Designing a minibinder against a Paenibacillus MarR-type protein

The target is an HTH marR-type domain-containing protein from Paenibacillus, possibly just one domain of it.

Target sequence: MVRKFVKERDKVEVEGISLPGLLVLQKMCREGKQRLGDLAEELDFTSGAVTGLCDKLEKKALAQRIRSGGDRRSVWLDITPKGKEFVRRNRNVGLHGITLLFADMTEADLADIHRLFKLLIERIGQYSETLNLLAKGNAKPTDEDDNHRQGKYLSY

Starting minibinder: SSSSSSSSRRRRLLIFAYVAFTFLLALASGSPSLASRGQQLVVEAVEAVDDDDDDAADDLSDRAGELKSSISNEARR

Predicted starting complex, target first:
């Protein structure tokens, strides 16, 4: 499943730019210039993958590397005016793709998905806390006073 | 948002479904760090739908795409 999904995503190009490339441009539109090290960490890319992505964006004049003012060792990526226009005219690509993935789902189906995940999230918070308390309780028998405390109630 | 139409609600729910789908992919990858990131996005997406927060939903859509890219990178190893 994951391998098939990855292959289908990799087939998508927007004017010669990959979907991750479009996402980086969108991030710069939203947040401003980005330090390359921060992009690598936040996107979980290797530094080589980030460098390659930045090279492609620069080759198309959609973004440019800059050295911020007084810091020659930091490399930043900033979007160009051409890059901002690229993002604007492709604003619907992400939404259109989402629409296609869920095309057969009604609004009621989507609301059910939301409701069910909300329930699971609430239970997961309780579950991990409960398991941690049980594990701490199980790990704390001292040699003398705690051996009578509880073991008879945790069978089954 | 300024629009009170049901199309805005449907759009937020579509984005939620996308975030949830991406989280399921992160779980299937076997990476605990990707799964943790996906869980956090789903929690935030629940709140964005509950609060009718279109700006938060749009931000989450972008961040889910970033997580999906990270899942793809993990799978290529």

All structures and binding effects here come from computation, not measurement.

Problem: The binder's L14, in helix 1, rests against the target's F102 and L110. What does L14F do to the parent, meaning the best design so far?

Solution: It is predicted to weaken binding. The mutant cannot be placed on the target with confidence, so we can only suspect that the ring is too bulky.

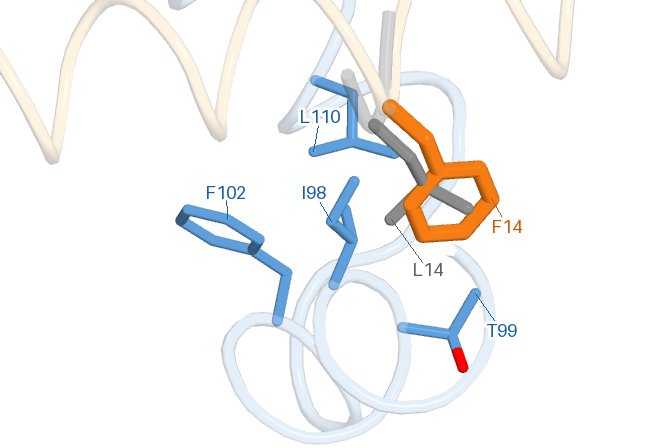
L14F near target I98, T99, F102 and L110, with the old side chain gray, the new one orange and the target's residues blue. In every panel, a dashed line is a polar contact in that particular model; only those that persist from model to model count as bonds in the text.

Problem: In helix 3, the binder's E74 lies near another negative charge, the target's D44. How does E74H fare?

Solution: Computed binding goes up, and this mutant becomes the parent. Histidine only grazes D44, so the gain probably comes from removing repulsion.

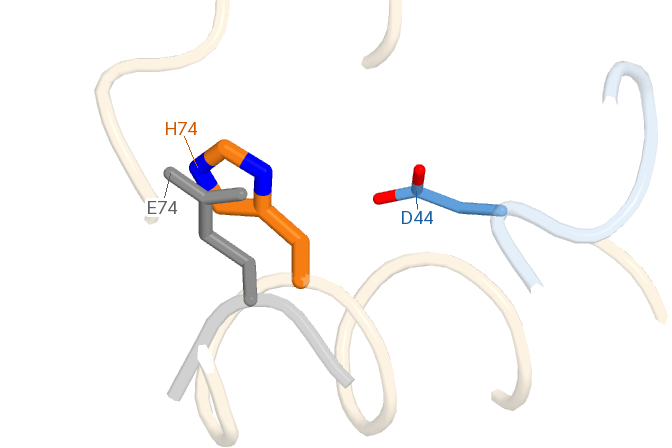
E74H beside target D44.

Problem: The binder's R9 forms a salt bridge with target E107, its L14 meets target I98, T99 and L110, its A20 meets target F117, and its R63 has no lasting contact. What follows from R9Y, L14T, A20N and R63Q together?

Solution: The mutant is predicted to bind far more weakly, and its position is uncertain. Losing a charge pair while putting polar groups against hydrophobic ones could be costly, but no single edit can be blamed.

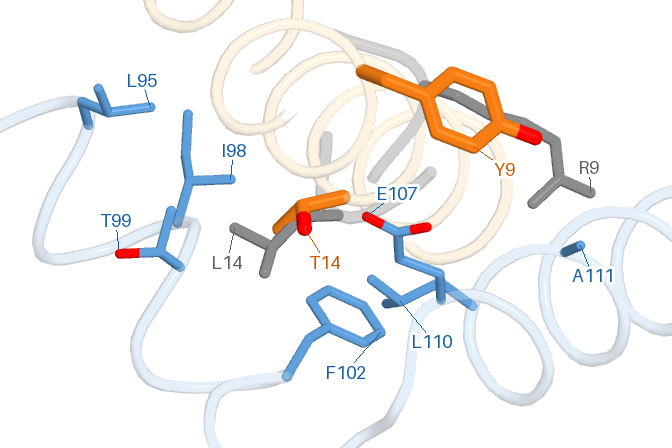
L14T and R9Y with target I98, F102, E107 and L110.

Problem: In binder helix 3, D59 pairs with target R30, while S70 hydrogen-bonds to the backbone of target E42 and touches L43. What about D59E with S70A?

Solution: The pair is computed to be favorable and is carried forward. E59 lies against R30 without the salt bridge, and A70 keeps only L43. The binder's R77 newly engages target D44, and its R10 reaches target L110, which may offset the lost polar bonds.

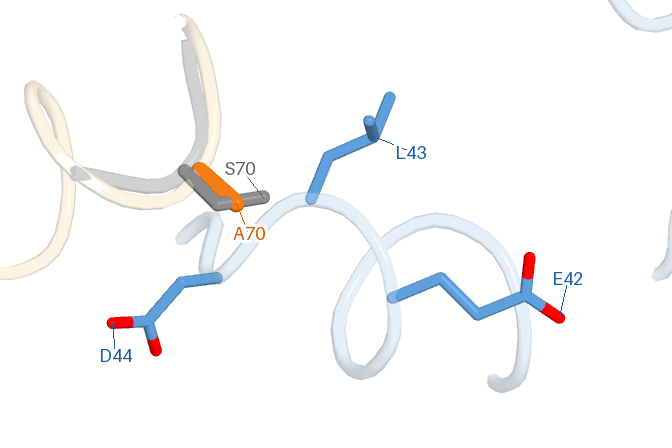
S70A with target E42, L43 and D44.

Problem: The binder's V42, in helix 2, leans on target F117. Does V42T matter?

Solution: Computed binding is about the same, so the parent stays. Threonine just brushes target F117 and I121, suggesting that the valine's contact contributes little.

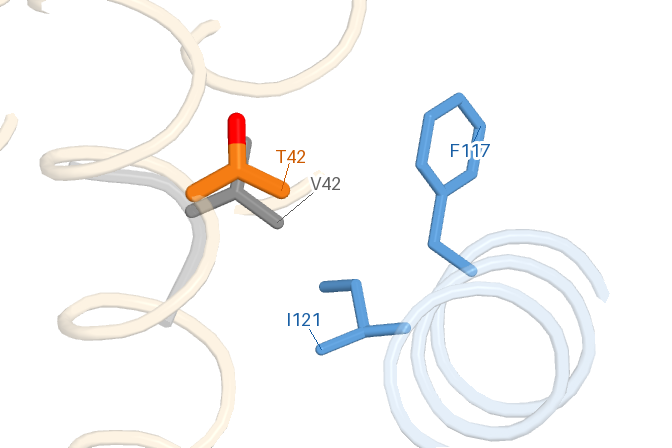
V42T near target F117 and I121.

Problem: The binder's F16, in helix 1, nestles against target I113, H114 and F117. What happens with F16Y?

Solution: Computed binding goes down. Tyrosine keeps H114 and F117 but loses I113, perhaps because its hydroxyl suits this hydrophobic spot poorly and shifts the ring.

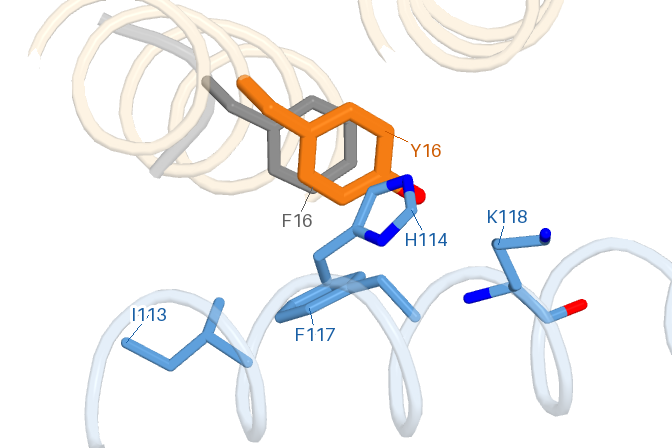
F16Y among target I113, H114, F117 and K118.

Problem: The binder's A28, farther along helix 1, makes no consistent contact with the target. What does A28E do?

Solution: It is predicted to strengthen binding and joins the parent. Glutamate reaches target M1 and V2 and hydrogen-bonds to their backbone, plausibly securing the start of that chain. The binder's L25 and I71 now meet V2 as well.

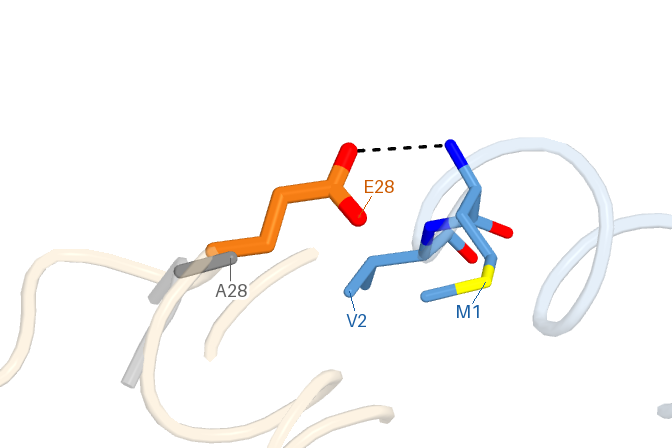
A28E with target M1 and V2.

Problem: The binder's L13 touches target L110, A111 and H114, and its F16 touches target I113, H114 and F117. In helix 3, A70 meets target L43 and I71 meets target V2. How do L13F, F16Y, A70E and I71F fare together?

Solution: They are computed to be strongly unfavorable, with no reliable model of the complex. F16Y was unfavorable alone, and the other enlarged side chains may add crowding.

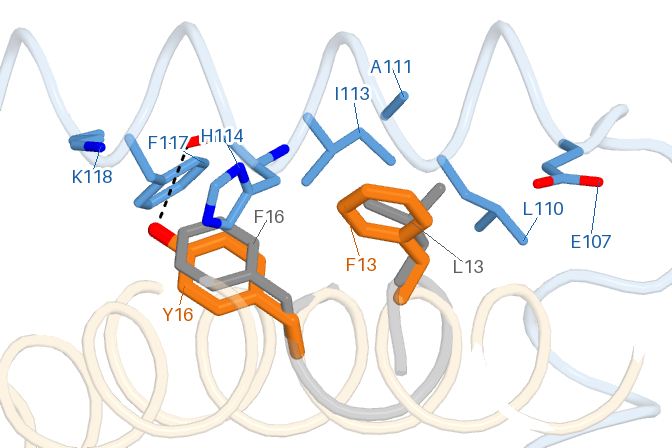
L13F and F16Y near target L110, A111, I113, H114 and F117.

Problem: In binder helix 3, K68 lies against target F5, while N73 touches target F45 and hydrogen-bonds to the backbone of L43. What is the effect of K68F with N73S?

Solution: This mutant is predicted to bind more weakly. F68 meets target F5 and R9, and S73 keeps the old contacts and adds target D44, so the local contacts do not explain it. Losses elsewhere, including binder L25 against target F5, may matter.

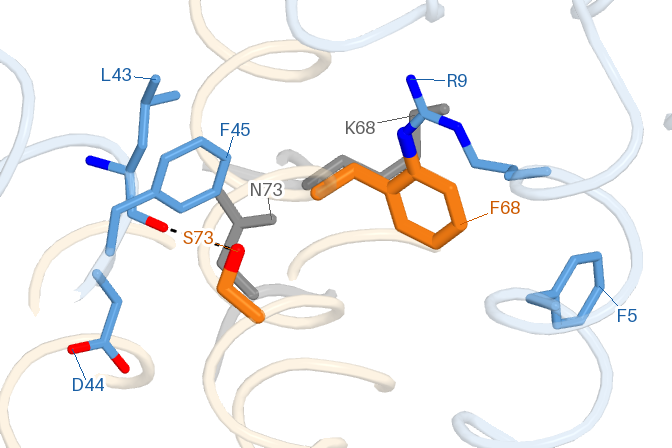
N73S and K68F with target F5, R9, L43, D44 and F45.

Problem: The binder's G65, in helix 3, hardly reaches target L23. What comes of G65W?

Solution: Computed binding is essentially unchanged, and the edit is set aside. Tryptophan spreads over target L22, L23, Q26 and G94, so there is room, but more contact need not bring a predicted gain.

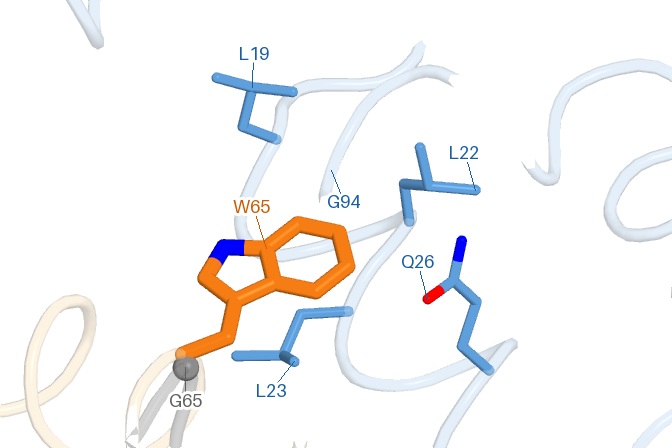
G65W with target L22, L23, Q26 and G94.

Problem: The binder's F21 touches target M1, F5, L101 and F102, its V46 touches target K118, and its D62 pairs with target R30. Its N73 holds target F45 and the L43 backbone. What do F21V, V46Y, D62Q and N73H do?

Solution: Together they are predicted to weaken binding. Y46 adds target H114 and I121, and H73 bonds to the target's D44 backbone instead. But V21 retains only F102, and Q62 trades a salt bridge for a hydrogen bond. Either loss could outweigh the additions.

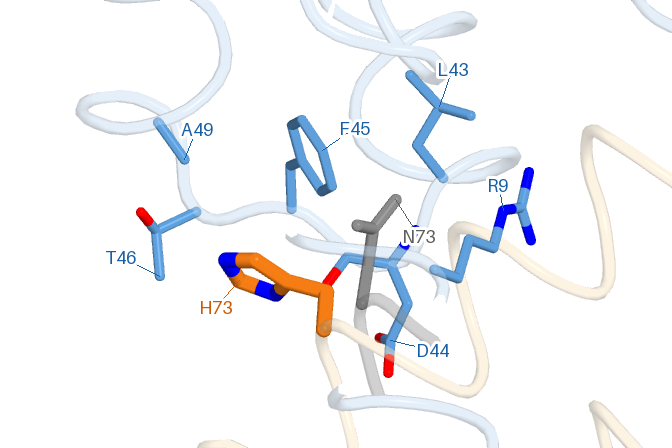
N73H near target L43, D44 and F45.

Problem: The binder's A20, in helix 1, faces target F117. How does A20Y compare with the parent?

Solution: It is computed to be unfavorable. Tyrosine reaches target I113 as well as F117, but the binder's R10 loses its hydrogen bond to the target's M105 backbone. The ring may nudge the helix out of place.

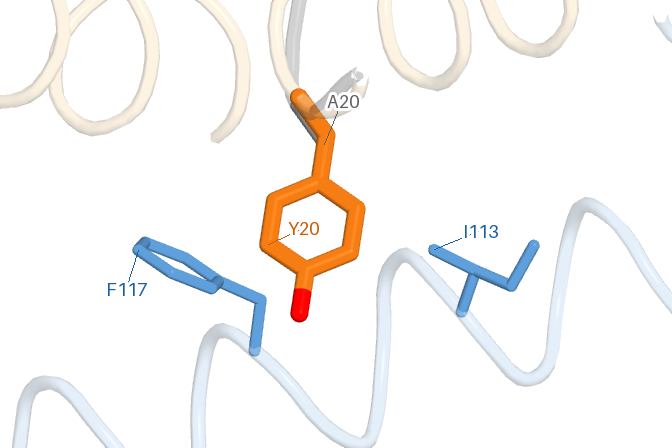
A20Y with target I113 and F117.

Problem: The binder's S72, in helix 3, sits against the target's R9. What does S72A change?

Solution: Computed binding hardly moves, and the parent is retained. Alanine makes the same contact, so the hydroxyl seems dispensable.

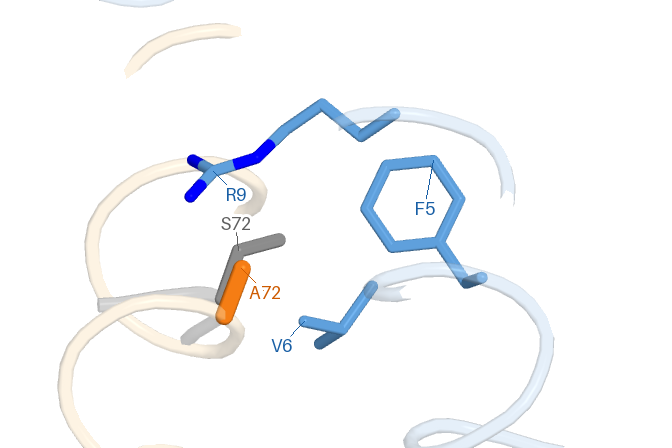
S72A near target F5, V6 and R9.

Problem: Return to the binder's A20, against target F117. What about A20L?

Solution: Computed binding goes down. Leucine meets the same F117 and gains no new partner. Taken with tyrosine, this suggests that the helices sit too close here for a large side chain.

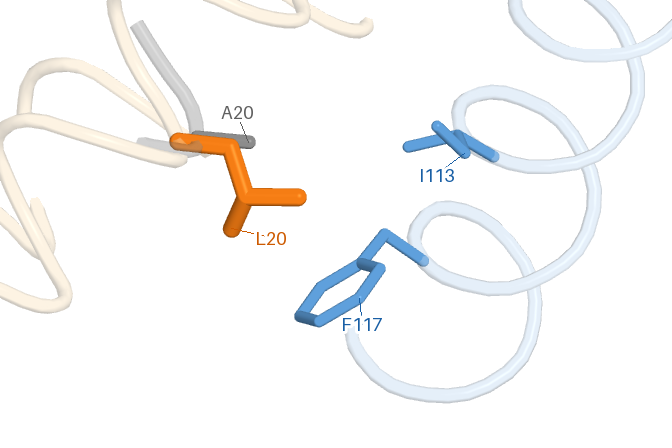
A20L with target I113 and F117.

Problem: The binder's Q40, in helix 2, has no regular partner. In helix 3, G65 skims target L23, S69 skims target R9, P20, L23 and L43, and A75 skims target V2 and V6. What results from Q40R, G65W, S69T and A75V?

Solution: The mutant is predicted to bind more tightly and becomes the parent. R40 remains free, W65 covers the same patch as before, T69 settles against target P20, L23 and L43, and V75 against target V2, R3 and V6. G65W alone was neutral, so the gain probably needs the other edits, perhaps the extra methyl groups at 69 and 75.

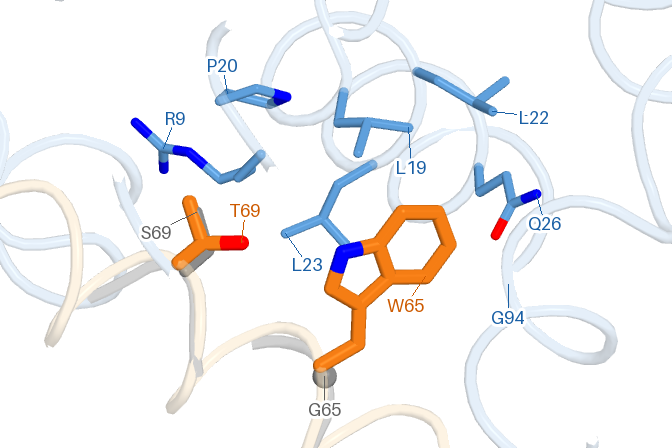
S69T and G65W with target P20, L22, L23, Q26 and G94.

Problem: The binder's V42 touches target F117. Its terminal R77 lies against target D44 and T46, holding D44 by a salt bridge and a backbone hydrogen bond. How do V42F and R77K fare?

Solution: The pair is predicted to weaken binding. F42 adds target I121, while K77 keeps both polar bonds but no longer lies snugly against D44. Binder L14 also loses target L110, so a wider shift may be responsible.

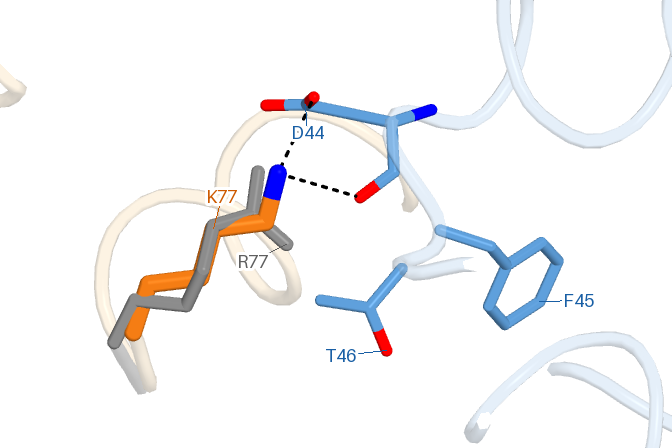
R77K with target D44, F45 and T46.

Problem: The binder's L14 meets target F102 and L110, its V43 grazes target I121, its D62 pairs with target R30, and its K68 touches target F5. What do L14T, V43E, D62E and K68E do?

Solution: Computed binding goes up, and these edits are kept. T14 retains only F102, E43 rests on I121, and E62 preserves the R30 salt bridge. E68 keeps F5 and forms a salt bridge with target R9, to which binder T69 now hydrogen-bonds. That charge reversal is a plausible cause, though it is not tested alone. L14T, earlier part of an unfavorable set, is at least tolerated here.

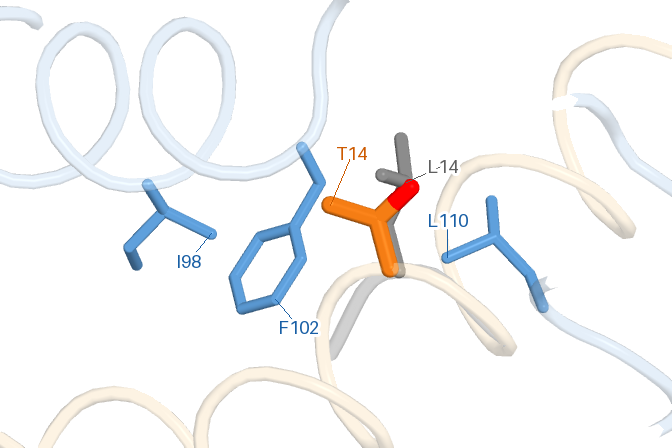
L14T near target I98, F102 and L110.

That mutant is the best overall, confidently modelled and predicted to bind far more tightly than the start. It carries L14T, A28E, Q40R, V43E, D59E, D62E, G65W, K68E, S69T, S70A, E74H and A75V.

Final minibinder: SSSSSSSSRRRRLTIFAYVAFTFLLALESGSPSLASRGQRLVEEAVEAVDDDDDDAADELSERAWELETAISNHVRR

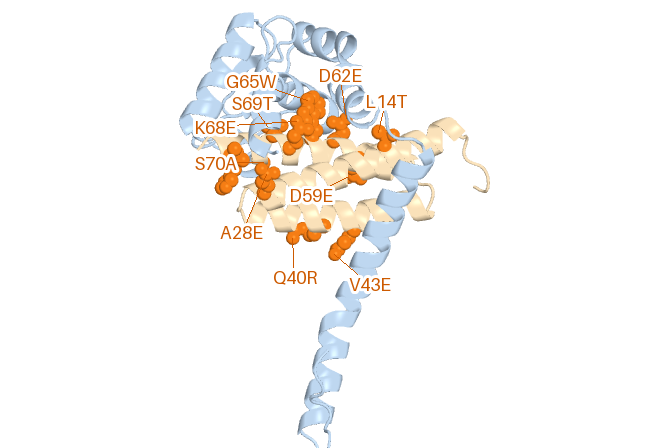
The final complex, with the target pale blue, the binder pale orange and the side chains that differ from the start as orange spheres.

What, then, does this target want? The predictions favor a largely hydrophobic face on binder helix 1, with L13, F16, a small A20 and F21 covering target F5, L101, L110, I113, H114 and F117. They also favor glutamate at binder position 28, bonding to the backbone of target M1 and V2. In helix 3, compact side chains at 69, 70 and 75 fit against target P20, L43 and V2, and tryptophan is accommodated at 65.

The best model also matches charges. The binder's acidic residues at 50, 62, 66 and 68 meet target K118, R30, K27 and R9, while its arginines at 9, 76 and 77 meet target E107, D10 and D44. The predictions disfavor an acid at binder position 74, phenylalanine at 14, tyrosine at 16 and bulk at 20.